# Editing an antibody Fv against a DUF309 domain-containing protein

The starting design is an antibody Fv whose VH and VL both sit on a largely helical surface of the target, a DUF309 domain-containing protein from Acidobacteriota. Every structure and binding outcome here comes from computation, not experiment.

Target sequence: MNDSEFVRAVERCEFPKESFHHRDHIRLAWIYLRQCDRGEAERRMADTIRRFAAHHGVTDKYHETITLAWMRLVAHALAQAPDAALQDLVGRVPSLLDKNAIAEYYSDAVLQSDAAKSAWAEPDKRPLP

Starting design: VH: EVQLVESGGGLVQPGGSLRLSCAASEFNFDEFRMSWVRQAPGKGLEWVSVIDGVGKTYYADSVKGRFTISRDNSKNTLYLQMNSLRAEDTGVYYCARGLQSSIDYWGQGTLVTVSS VL: DIQMTQSPSSLSASVGDRVTITCQASQDVSILLNWYQQKPGKAPKLLIFDATNLLTGVPSRFSASGSGTDFTFTISSLQPEDIATYYCHQGFNSVSTFGQGTRLEIK

This is the structural model for those sequences.
């Protein structure tokens, strides 16, 4: 599935929920961050993930801080190698494919809070790059 | 290496029109937002316009209604149609590739001179 | 539009000096503030993105800090090749803006 087909499928909630993993989240972030400015990319990502979660009956799984923190991690890696294919980018920065890598920046207490789920929370362990 | 080559600058009278072009190569043009930034002689940088990867456009207040940014992804070309030109539009116009919040590559610029 | 006020407008310093340039935004731009170098007769070039992140290949004597409205750019030990005009730039929203620039010269 090419990038345009992938984005359309996710945005229309036609992409299979059972097949939508952390790697696909990272792929979507990478596409948006190349296509538009940072603010618009973040808005589209949040909107798309919320709609996808709502469509599949898992609205309570949406997490704003996690969503935006991964956007910042992908954005940093992308800015250092803007023309790299996604495979090369994740080869350079393998932690992008480790969904638990966010624990380097956030404690469980912050991540489990209602405040962090509903709005951006600053990292409490190490600053994001 | 990313390359951006501007053309179409020149001398024009106030009220006139020009169309700038930017030929892009060595990257996947359709996947990136593209900008125009200008610089009056001896002055600082002024952002002019941007078009994103899905075709949304934005303009500085100073050019809104007079300038139109567009792109032809099949030709890897960015355009700026400038109408109702004024003396204060004089400057070097840079084609620029946007990445998130920043501009990571710039062309060499093309000079636009608006004078009677 | 978000206004960017950069200071000083010009600066003269000796090789080896620490140089500091400031940039103030008229409203909160988070960390979405970038720094560019423009040498005479050349196009600008990105040095630092998102307030603090040094682009690969940029010398480590360059650094920057800040968030919100107040930002600083520092050259820890000025070199002759650093003669340029430096610009801050906010990319907080789709309508971006530049500071007016700081012209840096060697004494």
């Amino acid at each position: 599935m090419n990038d345009s087909e992938f984005v359309r499928a996710v945005e229309r909630c036609e992409f299979p929920k059972e097949s939508f993993h952390h790697r696909d989240h990272i792929r979507l972030a990478w596409i948006y961050l190349r296509q538009c400015d940072r603010g618009e990319a973040e808005r589209r990502m949040a909107d798309t993930i919320r709609r996808f979660a709502a469509h599949h009956g898992v609205t309570d799984k949406y997490h704003e801080t996690i969503t935006l923190a991964w956007m910042r991690l992908v954005a940093h890696a992308l800015a250092q190698a803007p023309d790299a294919a996604l495979q090369d980018l994740v080869g350079r920065v393998p932690s992008l494919l480790d969904k638990n890598a966010i624990a380097e920046y956030y404690s469980d207490a912050v991540l489990q809070s209602d405040a962090a789920k509903s709005a951006w929370a600053e990292p409490d362990k190490r600053p994001l790059p | 290496e990313v390359q951006l080559v501007e053309s179409g600058g020149g001398l024009v009278q106030p009220g006139g029109s020009l169309r700038l072009s930017c030929a892009a190569s060595e990257f996947n043009f359709d996947e990136f937002r593209m900008s125009w930034v200008r610089q009056a002689p001896g002055k600082g940088l002024e952002w002019v316009s941007v078009i994103d990867g899905v075709g949304k456009t934005y303009y500085a207040d100073s050019v809104k209604g007079r300038f139109t940014i567009s792109r032809d992804n099949s030709k890897n070309t960015l355009y700026l149609q400038m109408n109702s030109l004024r003396a204060e539009d004089t400057g070097v116009y840079y084609c620029a590739r946007g990445l998130q919040s920043s501009i990571d590559y710039w062309g060499q610029g093309t000079l636009v001179t608006v004078s009677s | 539009d978000i206004q960017m006020t950069q200071s000083p407008s010009s600066l003269s310093a000796s090789v080896g000096d620490r140089v500091t340039i400031t940039c103030q935004a008229s409203q909160d731009v988070s960390i979405l503030l970038n720094w560019y170098q423009q040498k005479p007769g050349k196009a600008p070039k990105l040095l630092i993105f998102d307030a603090t992140n040094l682009l690969t290949g940029v010398p480590s004597r360059f650094s920057a800090s800040g968030s919100g409205t107040d930002f600083t750019f520092t050259i820890s030990s000025l070199q002759p090749e650093d003669i340029a005009t430096y610009y801050c730039h906010q990319g907080f929203n789709s309508v971006s803006t530049f500071g007016q620039g700081t012209r840096l010269e060697i004494k």

Numbering is sequential along each chain. Binder residues carry a VH or VL prefix, and unprefixed residues belong to the target.

VH covers the stretch from L33 to E40 and reaches across to P82 and D83. Its salt bridges join VH E31 to R34, VH K56 to E40 and VH R97 to D83, while CDR-H3 lies between that stretch and the helix carrying A75 and A79. VL follows this helix from R72 to Q80 and also contacts D37 and R38. Each round edits the template, meaning the best design so far, and is compared with it.

## 1. VL I31->F

VL I31, in CDR-L1, rests against R72. With phenylalanine in its place, predicted binding goes down sharply, and the starting design remains the template.

The variant has no reliable modelled placement on the target, so its contacts cannot be read. One possibility is that a purely hydrocarbon ring, with no hydrogen-bonding group, is a poor match for this arginine-rich patch.

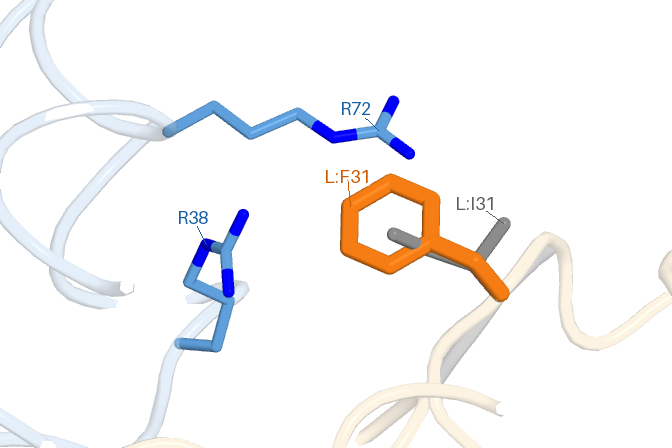
VL I31->F is shown with target R38 and R72, with the old side chain in gray, the new one in orange and target residues in blue. These views use one predicted model apiece and draw its polar contacts as dashes; the text counts only contacts that most of the models share.

## 2. VL D50->V

VL D50, in CDR-L2, forms a salt bridge with R38. The edit is a large loss for predicted binding and is dropped.

No dependable complex emerges. Valine cannot pair with a positive charge, so the likely cause is that R38 loses its counter-charge at a spot where both binder chains close around it.

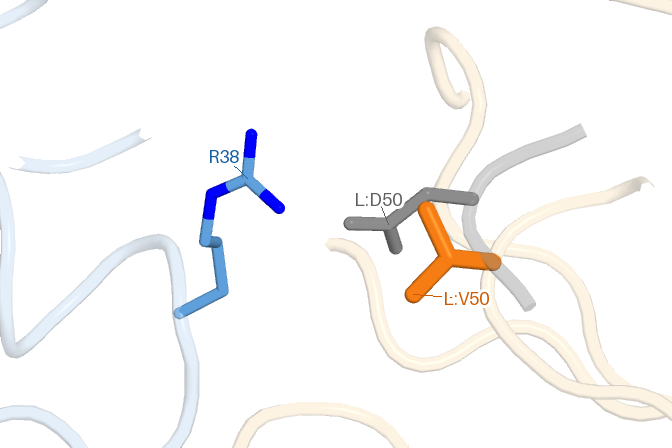
VL D50->V is shown with target R38.

## 3. VH Q100->Y and VL L55->Y

VH Q100, in CDR-H3, lies against L33, R38 and A75, and makes a backbone-to-backbone hydrogen bond with R38 and a hydrogen bond to the A75 backbone. VL L55, in CDR-L2, only grazes A79 and Q80. Following these edits, the binder is predicted to bind far more weakly, and neither is kept.

The position of the Fv becomes uncertain. A rigid ring may not fit the enclosed space that glutamine occupies, but the two tyrosines cannot be judged separately.

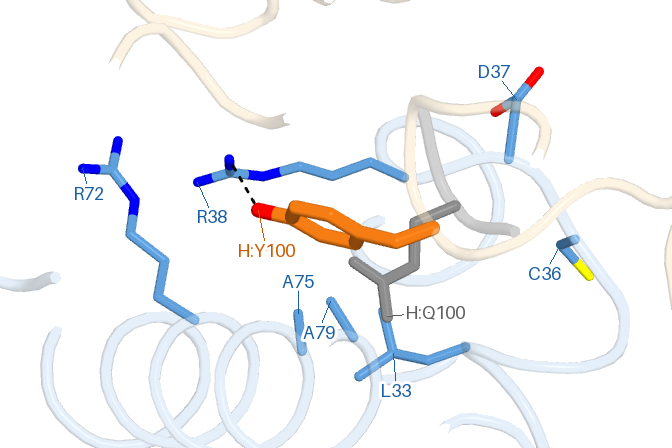
VH Q100->Y is shown with target L33, C36, D37, R38, R72, A75 and A79.

## 4. VH G53->N, VH L99->M and VL I31->D

VH G53, in CDR-H2, shares a backbone hydrogen bond with Q35. VH L99, in CDR-H3, sits against R34, L78, A79 and P82, and VL I31 touches R72. This variant is predicted to be strongly affinity-lowering, so the template stands.

Its binding mode is unresolved. Adding a side chain at the glycine could disturb the close backbone approach to Q35, although either of the other edits could be responsible.

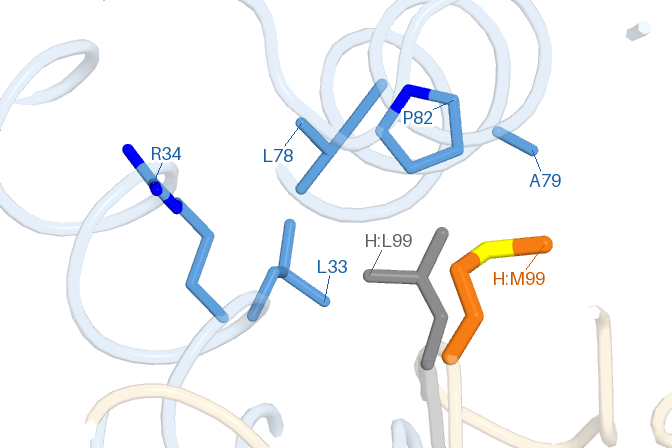
VH L99->M is shown with target L33, R34, L78, A79 and P82.

## 5. VL N53->D and VL L55->W

VL N53, in CDR-L2, lies against H76 and hydrogen-bonds to it, while VL L55 brushes A79 and Q80. In the model, the pair seems to hurt binding badly, and both edits are discarded.

There is no trustworthy structure to inspect. Aspartate removes an amide donor and adds charge beside H76, and tryptophan adds considerable bulk. Either could unsettle the way CDR-L2 lies along the helix.

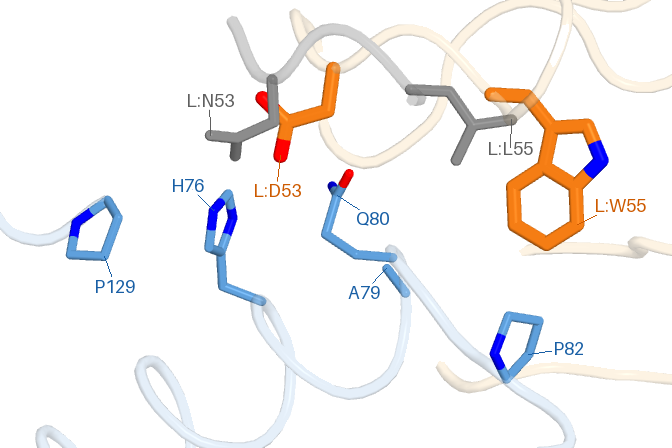
VL N53->D and VL L55->W are shown with target H76, A79, Q80, P82 and P129.

## 6. VL F49->W

VL F49 is a framework residue whose ring lies across H76, A79 and Q80. With tryptophan there, computed binding goes down steeply, leaving the template unchanged.

The Fv no longer settles convincingly on the target. Since this edit stands alone and preserves aromatic character, shape is the likely problem: the larger indole may not fit where the phenyl ring meets the helix.

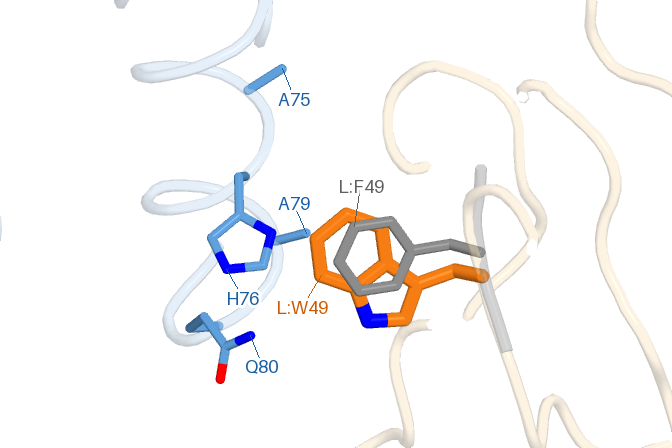
VL F49->W is shown with target A75, H76, A79 and Q80.

## 7. VH L99->I, VH Q100->T and VH S102->G

All three positions are in CDR-H3. VH L99 contacts R34, L78, A79 and P82, VH Q100 sits among L33, R38 and A75, and VH S102 has no lasting target contact. Together the edits are roughly neutral for predicted binding and are not carried forward.

VH I99 retains R34, L78 and P82 but loses A79. VH T100 makes backbone hydrogen bonds with L33 and R38 and still touches A75, though without the hydrogen bond to it. VH G102 stays clear of the target. Elsewhere, VH E31 settles against R34, and VH R33 hydrogen-bonds to the backbones of R34 and C36. Gains and losses appear to cancel, suggesting that this loop tolerates some compact replacements.

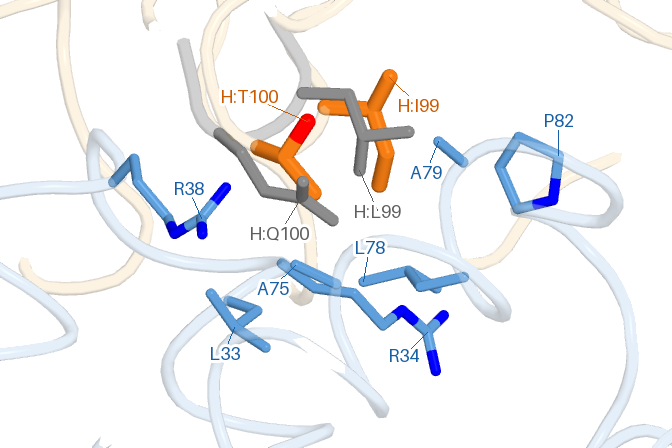
VH Q100->T and VH L99->I are shown with target L33, R34, R38, A75, L78, A79 and P82.

## 8. VH F32->Y and VH V54->D

VH F32, in CDR-H1, rests on R34 and P82. VH V54, in CDR-H2, makes only glancing contact with Q35 and R44. Following the two edits, predicted binding is much weaker, and the template is retained.

The modelled placement is too uncertain to assign contacts. The added hydroxyl may crowd the site near P82, or the new aspartate may sit badly beside VH D52. Any attraction to R44 is apparently not enough to compensate.

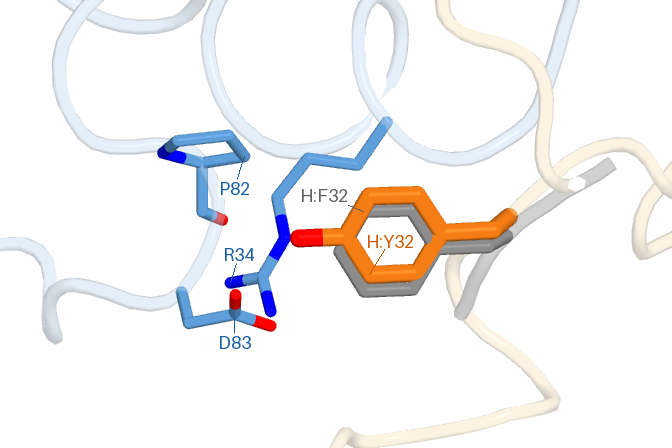
VH F32->Y is shown with target R34, P82 and D83, with the variant laid onto the earlier design's pose.

## 9. VH L99->V, VH Q100->R and VL I31->N

VH L99 and VH Q100 link the L33 to R38 stretch with the neighbouring helix, and VL I31 touches R72. The variant is computed to be heavily affinity-lowering and is set aside.

No well-defined complex results. Arginine would bring a positive charge close to R38, and valine has less reach toward L78 and P82. Both are plausible costs, but no edit is isolated here.

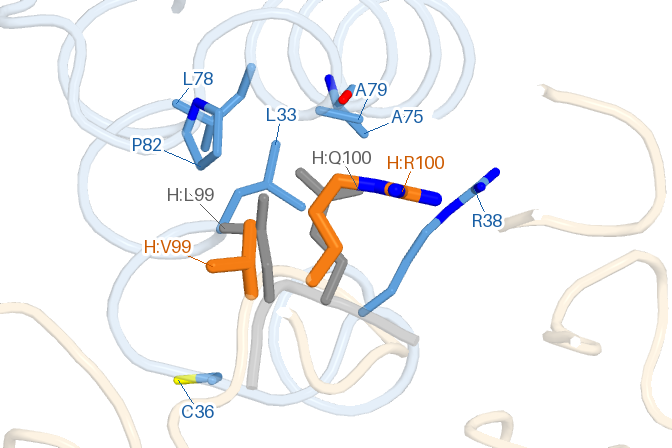
VH Q100->R and VH L99->V are shown with target L33, C36, R38, A75, L78, A79 and P82.

## 10. VL L55->G

VL L55 has only marginal contact with A79 and Q80. Glycine here seems to hurt predicted binding severely, so leucine stays.

The variant finds no stable placement in the model, and the faint original contacts do not explain so large an effect. Leucine may support the shape of CDR-L2, whose neighbouring residues hydrogen-bond to Q80. The poor predictions for the variants with tyrosine or tryptophan here fit that reading, though both carry a second edit.

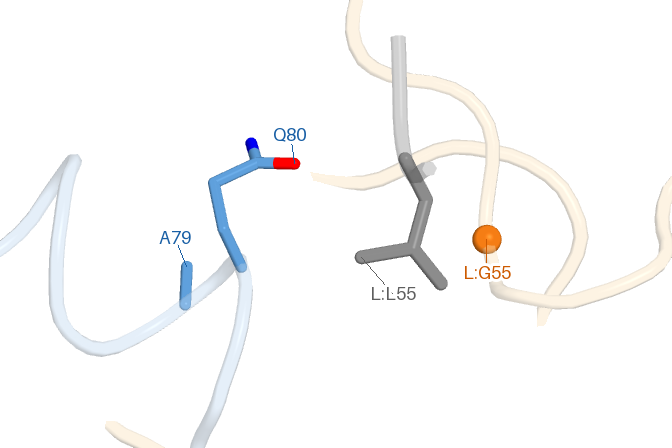
VL L55->G is shown with target A79 and Q80.

## 11. VH D52->N

VH D52, in CDR-H2, just reaches Q35. With asparagine, predicted binding goes up, and this variant becomes the template.

VH N52 hydrogen-bonds to E40, as does VH Y58, and VH E31 settles against R34. VH Q100 loses its hydrogen bonds to the backbones of R38 and A75. In this background, the benefit probably comes from replacing a negative charge near E40 with an amide that can donate to it.

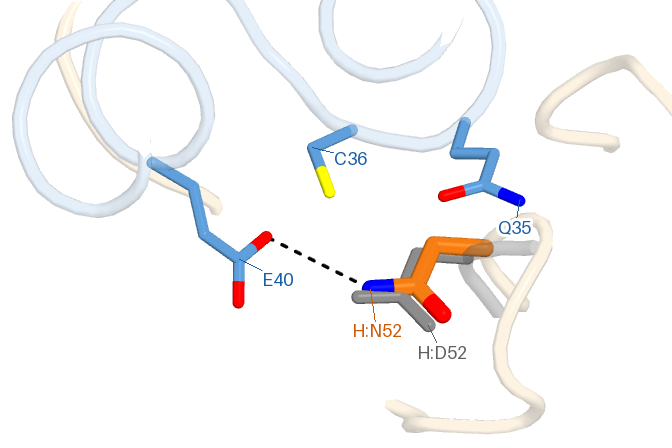
VH D52->N is shown with target Q35, C36 and E40.

## 12. VH V54->L, VL I31->Y and VL T56->I

VH V54 skims Q35 and R44, and VL I31 touches R72. VL T56, in CDR-L2, hydrogen-bonds to Q80 through both backbone and side chain. The combination is a gain for predicted binding, and all three edits enter the template.

VH L54 now rests against R44. VL Y31 keeps the R72 contact and adds a hydrogen bond to R38. VL I56 preserves the backbone bond to Q80 and trades the side-chain bond for packing.

The comparison with round 1 suggests that the tyrosine hydroxyl makes a ring acceptable at VL position 31. The background also differs, however, and no single edit can be credited.

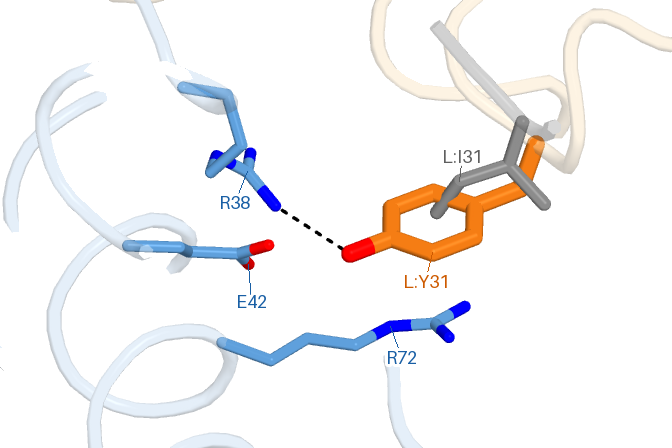
VL I31->Y is shown with target R38, E42 and R72.

## 13. VH N52->D and VH S102->I

VH N52 hydrogen-bonds to E40, and the edit restores the original aspartate. VH S102 has no persistent contact. Following these edits, the binder is predicted to bind more strongly, and the pair is adopted into the template.

VH D52 gives up the E40 bond and again only grazes Q35, while VH I102 reaches A79. VH R33 gains contact with Q35, VH D104 with P82, and VH Q100 forms a backbone hydrogen bond with L33. VH L54 eases away from R44.

Because the reverse edit at VH position 52 is favourable in round 11, new hydrophobic cover over A79 is the more plausible source of the gain. That remains an inference, since the preference at position 52 may depend on the background.

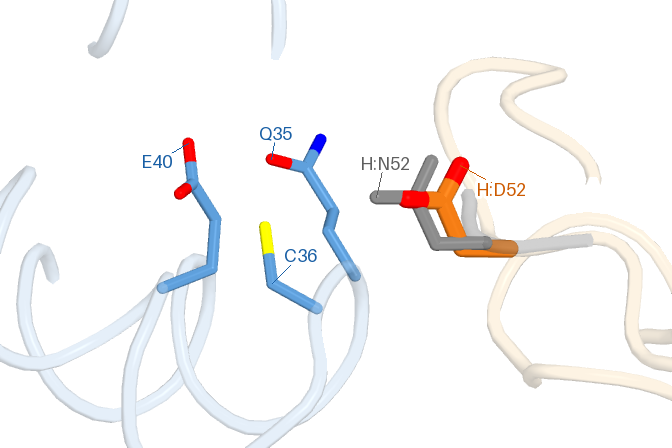
VH N52->D is shown with target Q35, C36 and E40.

## 14. VH L54->K

VH L54 now lightly touches Q35, C36 and R44. The lysine variant is predicted to be affinity-lowering and is not kept.

VH K54 places its positive charge near R44, and repulsion is the likely cost. VH E31 moves away from the like-charged D3, but this apparently does not offset it.

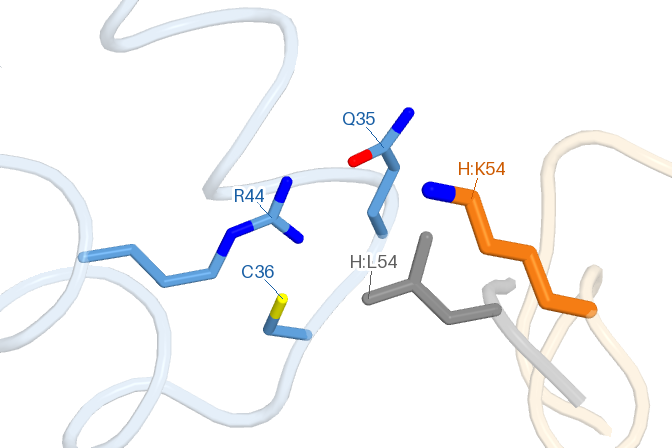
VH L54->K is shown with target Q35, C36 and R44.

## 15. VH F27->H, VL L32->K and VL N93->Y

VH F27, in CDR-H1, grazes D83. VL L32, in CDR-L1, lies against R38, and VL N93, in CDR-L3, brushes D37. The set seems to hurt modelled binding greatly, and the template stays as it is.

Neither VH H27 nor VL Y93 holds a target contact. VL K32 still touches R38 and gains a salt bridge with E42, but it puts like charges together, and VH Q100 loses a hydrogen bond to R38. Disruption around that arginine is a reasonable explanation, although the other edits may contribute.

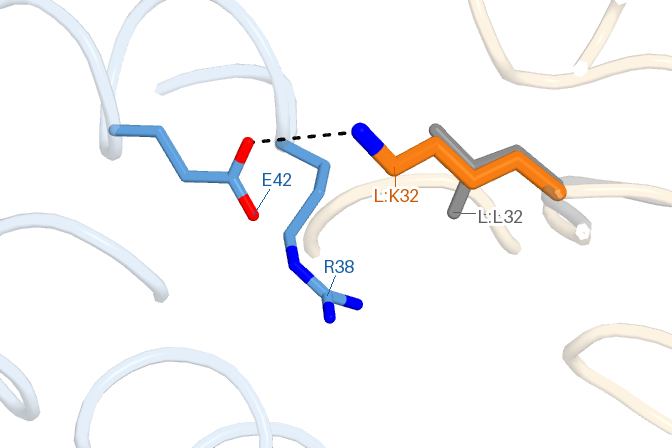
VL L32->K is shown with target R38 and E42.

## The best design

The design from round 13 is the best overall. It has a confidently modelled interface and is predicted to bind far better than the start. Its net edits are VH V54->L, VH S102->I, VL I31->Y and VL T56->I.

Final design: VH: EVQLVESGGGLVQPGGSLRLSCAASEFNFDEFRMSWVRQAPGKGLEWVSVIDGLGKTYYADSVKGRFTISRDNSKNTLYLQMNSLRAEDTGVYYCARGLQSIIDYWGQGTLVTVSS VL: DIQMTQSPSSLSASVGDRVTITCQASQDVSYLLNWYQQKPGKAPKLLIFDATNLLIGVPSRFSASGSGTDFTFTISSLQPEDIATYYCHQGFNSVSTFGQGTRLEIK

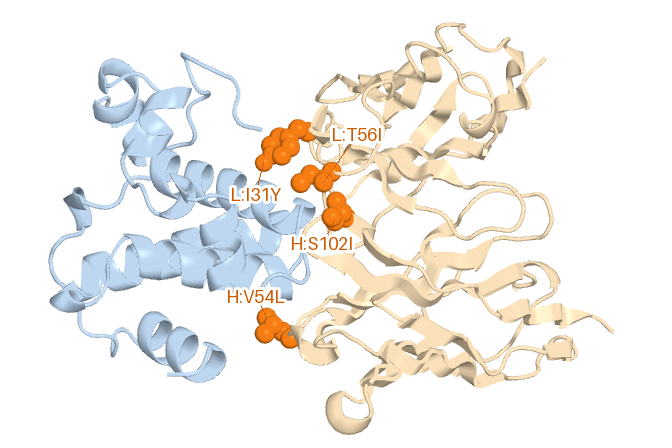
The whole final complex is shown with the target in pale blue, the binder in pale orange and the side chains that differ from the start as orange spheres.

## What the target wants from a binder

The predictions favor surrounding R38 with complementary groups: an acid at VL D50, a nonpolar side chain at VL L32, a hydrogen-bonding ring at VL Y31 and a neutral polar residue at VH Q100.

From H76 to P82, they favor closely fitted hydrophobic cover from VL F49, VL L55, VL I56, VH F32, VH L99 and VH I102. The CDR-L2 backbone hydrogen-bonds to Q80, and that of VH G53 to Q35. Salt bridges from VH E31 to R34 and from VH R97 to D83 persist in the best design, though neither is tested directly.

The predictions disfavor removing the acid beside R38, placing positive charge near R44 and probably near R38, enlarging VL F49, stripping the side chain from VL L55 and using phenylalanine at VL position 31. Bulky rings at VH position 100 or VL position 55 are also suspect, on the weaker evidence of combined edits.